# Reading a Nanobody Interface on an AsnC Family Protein, Mutation by Mutation

The target is an AsnC family protein from Saccharopolyspora; proteins of this family are typically bacterial transcription regulators. The binder is a nanobody, a single antibody domain that usually meets its target through three loops, CDR1, CDR2 and CDR3. Structures and outcomes here are computed, not measured: each binding effect was inferred from modelled complexes and how their interfaces scored.

Target sequence: MGLQALIGVFAAAGTTREALTALLTEQEEIARAWTTAGSADALALIHARDSDHLEQIILRLQRTKAVVHTRTQILLTELVSRG

Starting nanobody: QVQLQESGGGLVMTGGSLRLSCAVSGRTSSIKIIAWFRQAPGKEREFVSGMHWIDGTTYSADSVKDRFTISRDKTKNTVYLQMNSLKPEDTAVYYCAASSISIDNPSSWENFIMYWGQGTQVTVSS

Here is the predicted structure of the unmutated complex.
Amino acid sequence: MGLQALIGVFAAAGTTREALTALLTEQEEIARAWTTAGSADALALIHARDSDHLEQIILRLQRTKAVVHTRTQILLTELVSRG
Amino acid sequence: QVQLQESGGGLVMTGGSLRLSCAVSGRTSSIKIIAWFRQAPGKEREFVSGMHWIDGTTYSADSVKDRFTISRDKTKNTVYLQMNSLKPEDTAVYYCAASSISIDNPSSWENFIMYWGQGTQVTVSS
């Protein structure tokens, strides 16, 4: 039920892995998060009740000083589930 | 908290051009995407062209991508839609729209639009 999304987090220059981990850990809606070899500094999997909740989560992250911006992919139909 | 004001609509002959403007005011630093949508009489509103604010990446619907160009004036908080080679099927009310969150795929943007302008009428005559 609800929405799943992947939030790409782009952190301010000089943000340490520890600071990024602490910031992401504070967000209860984040189920898992990774650093990436891609463009974002972190990719966070989140669960939201609905689009209004997703908006609130994203805006909360964007207000954090260490976060320069975010980019979100909404996960729609699950095509494969194993395990 | 964010206000959008469209201008530049009007009547134009087939093959002509118009440039629409969207003046953005209020909490402009919160804008992450901005887009043009349009709605013709009896049809559903549809995405026309849009932009990710931070990196300037643009998108256009297939029906307009060779004819319409979205751009911005970085100093004036104004976004433009240059519409060339206009056709009667381009007749619609055009809306400027914005969101404070950045969603990658434009097909989802309408569901997350937080701010809508009043609309400006574009009429393309034969």

Numbering runs sequentially along each chain, not by an antibody scheme.

## The target surface

The site combines a helical stretch of the target (Ser51, Asp52, Leu54, Glu55, Ile58, Leu59, Gln62) with strand residues (Leu3 and Thr70 to Ile74). It offers greasy patches beside acidic Asp52 and Glu55, and basic Arg71. The starting nanobody was the first parent, and the modelling gave it no reliable placement on this surface, so its contacts could not be read.

## CDR3 and its neighbouring loops

Round 1 tested Ile101Leu, in the binder's CDR3. It scored below the parent, which was kept. Neither version had a dependable pose, so no contact explains the drop. Since leucine matches isoleucine in size and greasiness, side-chain shape may have mattered.

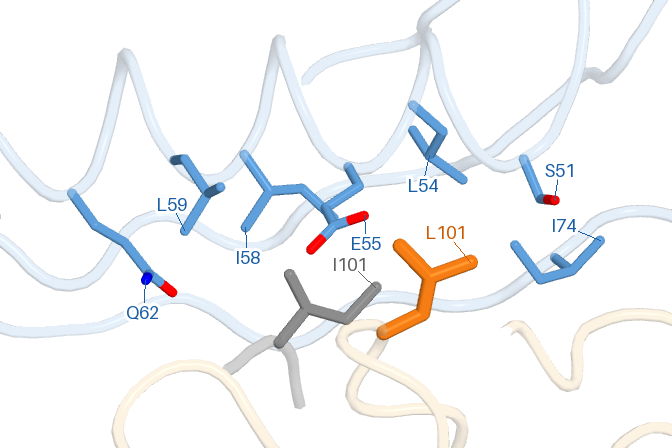
Ile101Leu, with the old side chain gray, the new one orange, and target residues including Leu54, Glu55, Ile58 and Leu59 blue. Only one of the repeated predictions is pictured each time, with dashes for its possible hydrogen bonds; the discussion ignores those that don't recur across predictions.

Round 2 paired Phe112Thr + Met114His, both late in CDR3. The pair underperformed the parent in silico and was dropped. Phe112 gave up an aromatic ring for a small polar group, a plausible cost, but with no trustworthy pose and two simultaneous changes, the blame cannot be assigned.

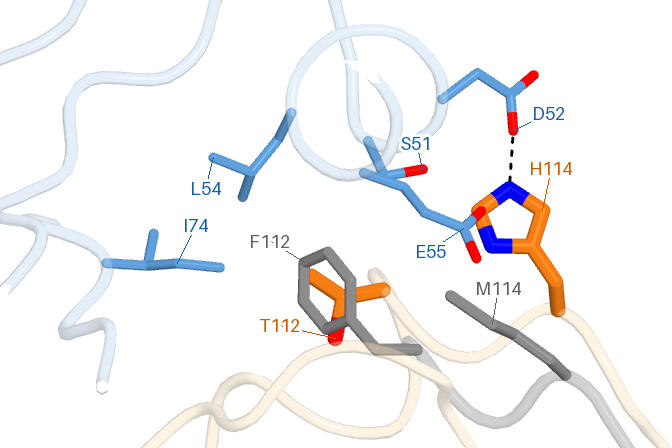
Phe112Thr + Met114His, near target residues Ser51, Asp52, Leu54, Glu55 and Ile74.

In round 3, CDR3 received Ile101Met + Ile103Phe. Again the parent stayed, as the double mutant scored below it. Both replacements were greasy, so hydrophobic character alone was evidently not enough. The models gave no usable contacts to say more.

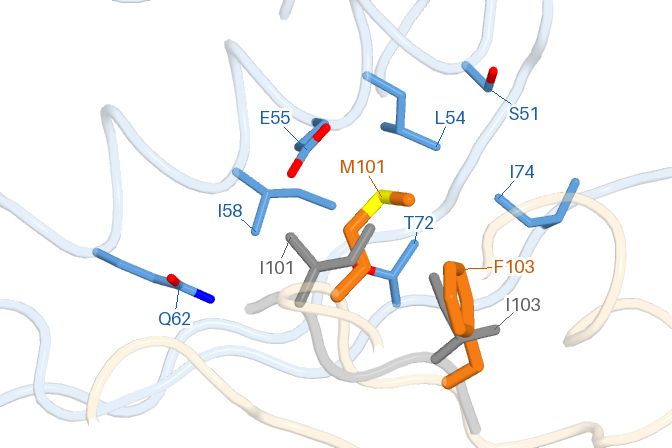
Ile101Met + Ile103Phe, near target residues including Leu54, Ile58, Thr72 and Ile74.

Round 4 combined Ile54Val in CDR2 with Ile101Ala in CDR3. This version also ranked beneath the parent and was set aside. Both mutations trimmed a greasy side chain, which may have cost contact area, though the uncertain poses could not confirm it or separate the two.

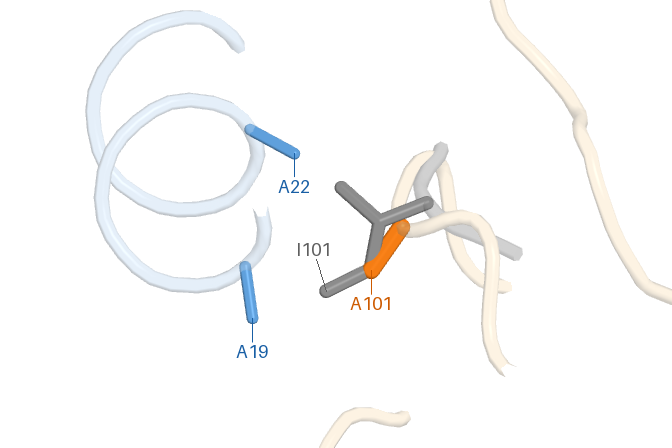
Ile101Ala, with the old binder laid onto the new pose, near target residues Ala19 and Ala22.

Round 5 moved to CDR1 with a single mutation, Lys32Thr. It underperformed in silico, leaving the parent unchanged. The swap removed a positive charge, but no reliable contact was seen for either residue, so the result remains unexplained.

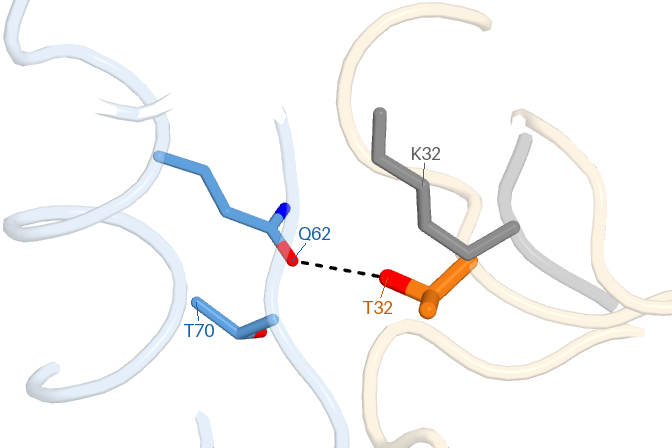
Lys32Thr, near target residues Gln62 and Thr70.

Round 6 returned to CDR3 with Ile101Met + Asp104Asn. The parent outperformed this pair too. Asp104Asn erased a negative charge while Ile101Met changed a greasy side chain; without a dependable pose, their effects could not be told apart.

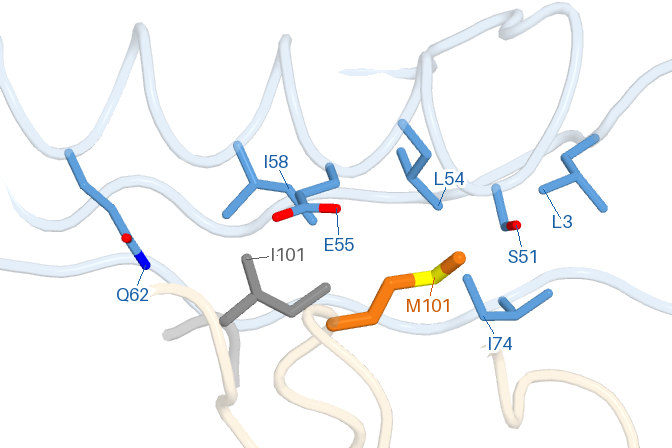
Ile101Met + Asp104Asn, showing position 101 near target residues including Leu54, Glu55 and Ile58.

## The two arms of CDR3: positions 102 and 114

Round 7 introduced Ser102Leu + Met114Arg. The double mutant scored far above the parent and replaced it. It also had a confident modelled pose, so contacts became readable. Leu102 lay against the target's Arg71 and shared a backbone-to-backbone hydrogen bond with Thr72. Arg114 formed salt bridges with the target's Asp52 and Glu55, a natural match of opposite charges. The round alone could not divide the credit.

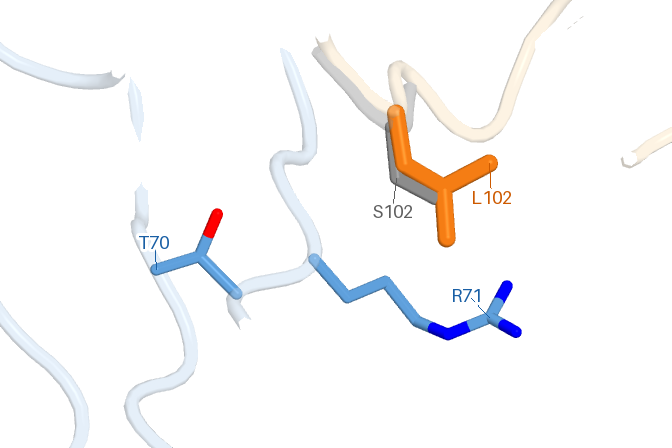
Ser102Leu + Met114Arg, showing position 102 near target residues Thr70 and Arg71.

Round 8 tested Phe112Asn on the new parent. It scored far below, and the parent remained. Phe112 had rested against the target's Ser51, Leu54 and Ile74; with asparagine, the confident pose disappeared. A small polar side chain was probably a poor substitute for an aromatic ring at this largely greasy spot.

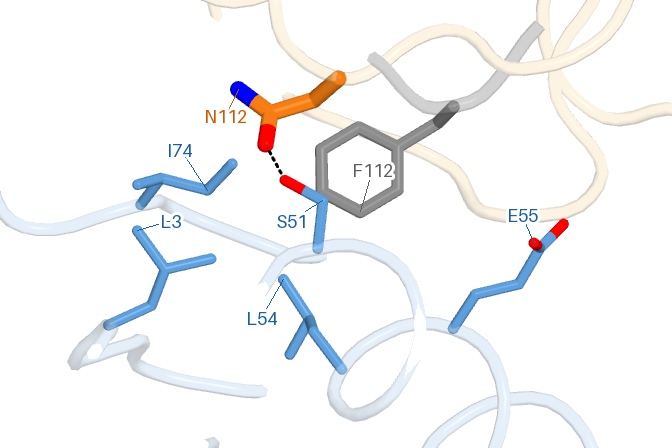
Phe112Asn, near target residues Leu3, Ser51, Leu54, Glu55 and Ile74.

Round 9 joined Ser108Tyr + Arg114Pro. This, too, fell far below the parent and was rejected. Ser108 had made only slight contact with the target's Ile74, whereas Arg114 held the salt bridges to Asp52 and Glu55. Proline carries no charge to replace them, a likely contributor, but the pose was lost as a whole and Tyr108 may have played a part.

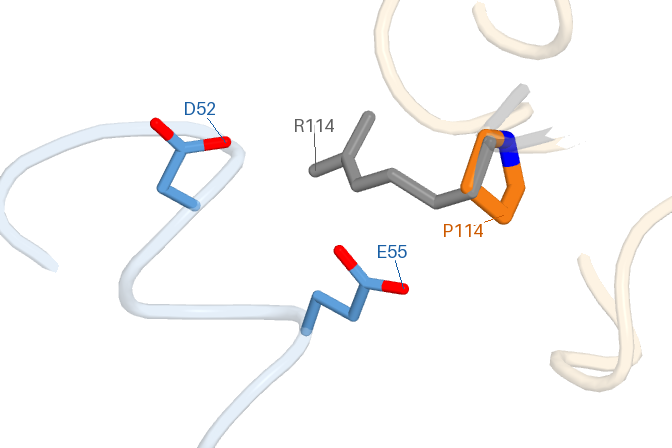
Arg114Pro, with the variant laid onto the earlier design's pose, near target residues Asp52 and Glu55.

Round 10 examined position 114 by itself, with Arg114Thr. It underperformed the parent, which stayed in place. Threonine kept only a faint touch on the target's Glu55, and both salt bridges vanished. The binder's Asp104 gained a hydrogen bond to the target's Gln73, yet that did not make up the difference. Loss of positive charge is the likeliest reason.

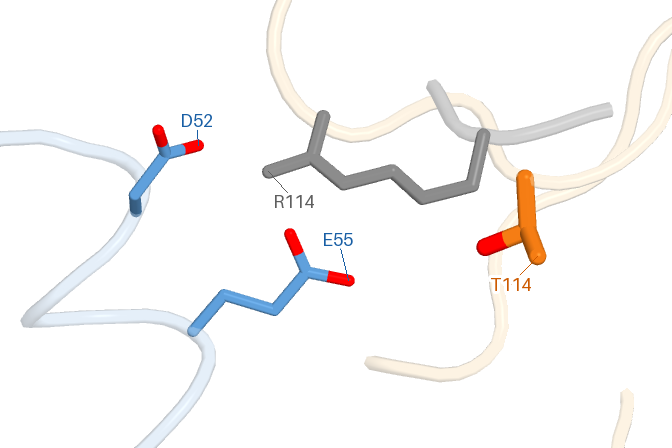
Arg114Thr, near target residues Asp52 and Glu55.

Round 11 isolated position 102 with Leu102His. It scored level with the parent, so the parent was retained. Histidine still lay against the target's Arg71, added contact with His69, and preserved the backbone bond to Thr72. Meanwhile, the binder's Asp104 lost its packing against Arg71. The preserved backbone bond may help explain why the side chain could change at so little predicted cost.

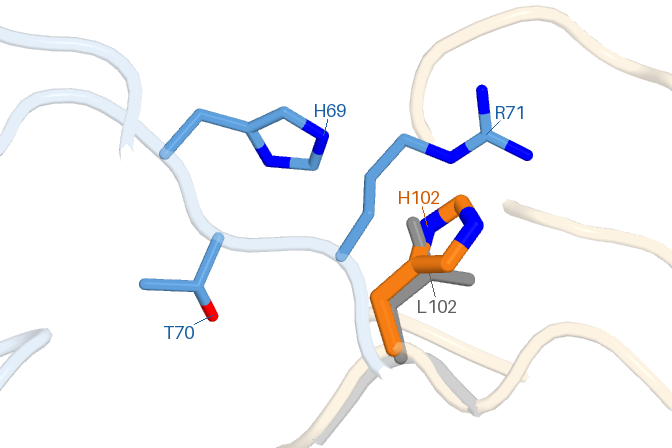
Leu102His, near target residues His69, Thr70 and Arg71.

## The start of CDR3, and CDR2 beside it

Round 12 made one change, Ser100Arg, early in CDR3. It outperformed the parent in silico and became the new one. Ser100 had offered a backbone hydrogen bond to the target's Gln62. Arg100 kept that bond, added a salt bridge with Glu55 and lay along Leu59. The binder's Asn111 also gained a backbone hydrogen bond to Ser51. The new charge pairing probably helped.

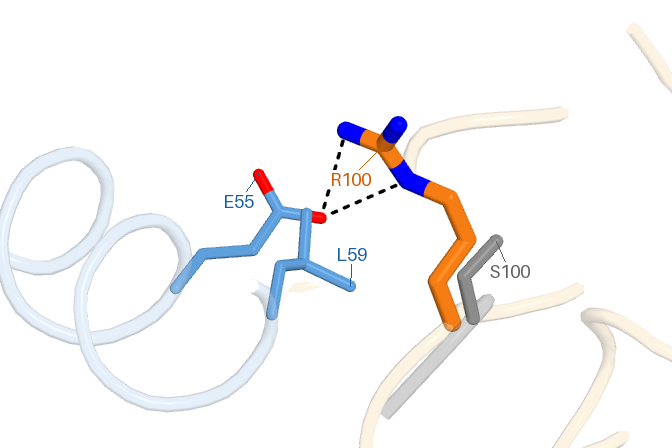
Ser100Arg, near target residues Glu55 and Leu59.

Round 13 combined Arg100Phe + Ile101Met. It scored far below the parent, which was kept. Phe100 still touched the target's Glu55 and Leu59, but the salt bridge and the backbone bond to Gln62 were gone. Met101 exchanged contact with Leu59 for Leu54, while keeping Glu55 and Ile58. Phe112 picked up extra greasy contacts with Leu3 and Leu76, which evidently did not compensate. Losing the charge at position 100 may have hurt, though Met101 could share the blame.

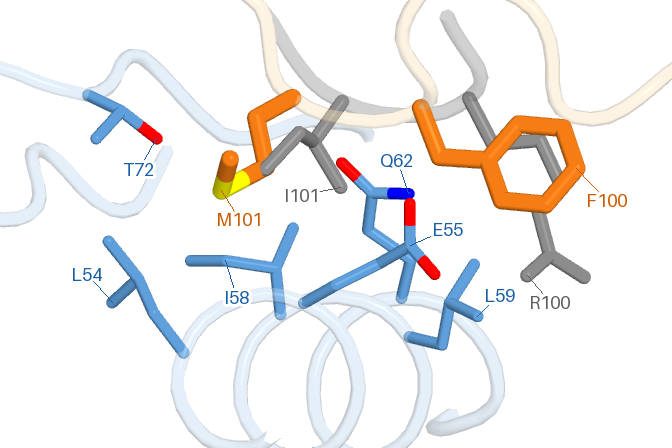
Arg100Phe + Ile101Met, near target residues including Leu54, Glu55, Ile58, Leu59 and Gln62.

Round 14 put Ile54Tyr in CDR2 together with Ile103Ser in CDR3. The result was far below the parent, so nothing was carried forward. Ile54 had sat against the target's His69, and Ile103 against Thr72 and Ile74. The confident pose was lost. Swapping greasy Ile103 for small, polar serine may have contributed, but the bulkier Tyr54 cannot be excluded.

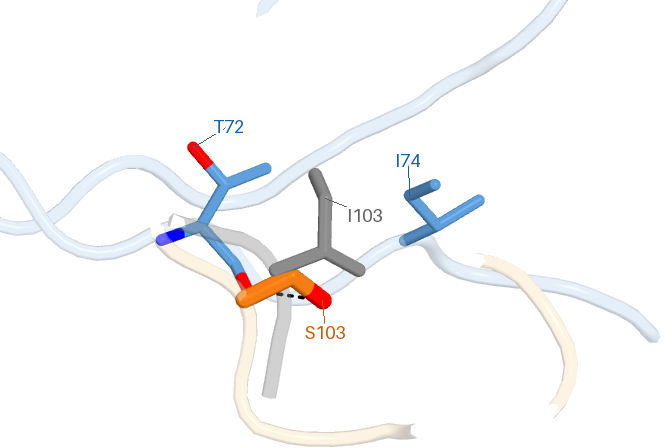
Ile103Ser, near target residues Thr72 and Ile74.

Round 15 tried His52Phe in CDR2 + Asn111Pro in CDR3. The pair scored above the parent and took its place. His52 had hydrogen-bonded to the target's Arg71; Phe52 packed against that arginine instead. Pro111 retained the backbone bond to Ser51. The gain came despite the loss of a salt bridge between the binder's Asp55 and Arg71. An aromatic ring can suit an arginine side chain, but the two mutations were never separated.

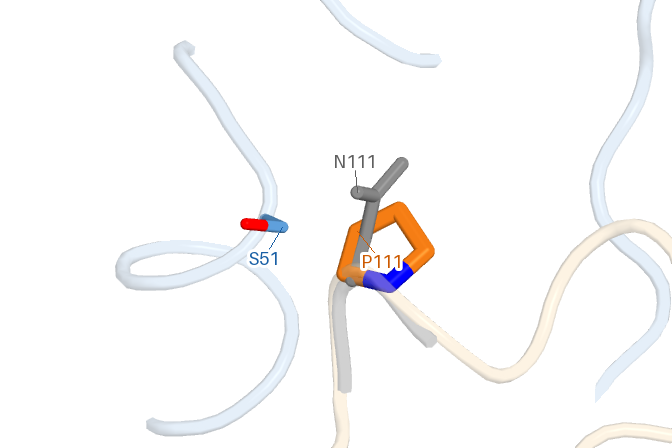
Asn111Pro, near target residue Ser51.

Round 16 changed adjacent CDR3 residues, Leu102Phe + Ile103Met. It scored far below the parent, which stood. Phe102 kept the backbone bond to the target's Thr72 but shifted its packing from Arg71 to His69 and Thr70. Met103 lost Ile74 and retained only a weak touch on Thr72. Ile101 also let go of Glu55, while Asp104 gained a hydrogen bond to Gln73. The poorer fit of Met103 may have mattered, but Phe102 changed at the same time.

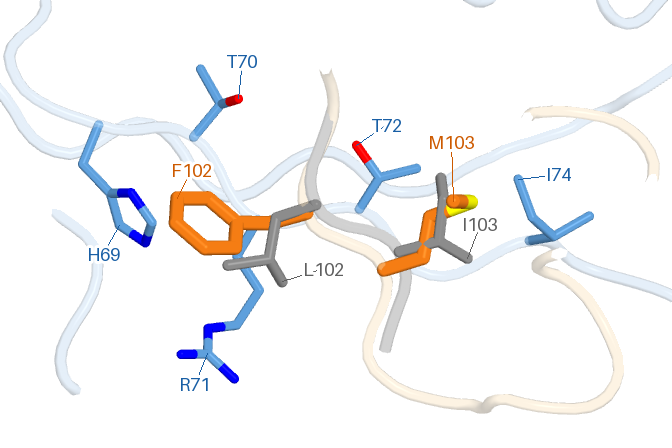
Leu102Phe + Ile103Met, near target residues His69, Thr70, Arg71, Thr72 and Ile74.

The best design overall was therefore the parent set in round 15, carrying His52Phe, Ser100Arg, Ser102Leu, Asn111Pro and Met114Arg. It scored far above the starting nanobody, with a confident predicted interface.

Best design: QVQLQESGGGLVMTGGSLRLSCAVSGRTSSIKIIAWFRQAPGKEREFVSGMFWIDGTTYSADSVKDRFTISRDKTKNTVYLQMNSLKPEDTAVYYCAASRILIDNPSSWEPFIRYWGQGTQVTVSS

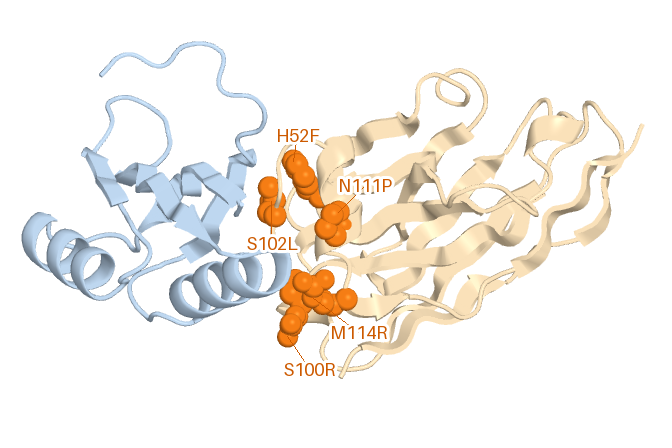
The whole final complex, target pale blue and binder pale orange, with side chains that differ from the start as orange spheres.

## What this target wants from a binder

The predictions favor a CDR3 that answers the target's acidic helix with positive charge. Arginine at 114 faces Asp52 and Glu55, and threonine there scored lower on its own. Arginine at 100, also facing Glu55, beat serine in a direct comparison.

Between and beside these charges, the predictions favor greasy side chains. Phenylalanine at 112 suits the patch around Leu54 and Ile74, and asparagine there was far worse. Isoleucine at 101 outscored leucine directly; methionine and alanine also lost, but always alongside other mutations. Isoleucine at 103 looks worth keeping, with the caution that phenylalanine, serine and methionine were each tested only in pairs.

Position 102 is more forgiving: leucine and histidine scored alike, both keeping the backbone bond to Thr72. Phenylalanine failed there only in company with Met103. Asp104 puts a negative charge opposite Arg71, though its one replacement, asparagine, was paired and had no reliable pose. Phe52 and Pro111 are favored as a pair, without proof that either suffices.

What the predictions advise against is removing the arginine charges or placing small polar groups in the greasy patch. Whether any of these designs truly binds remains unknown.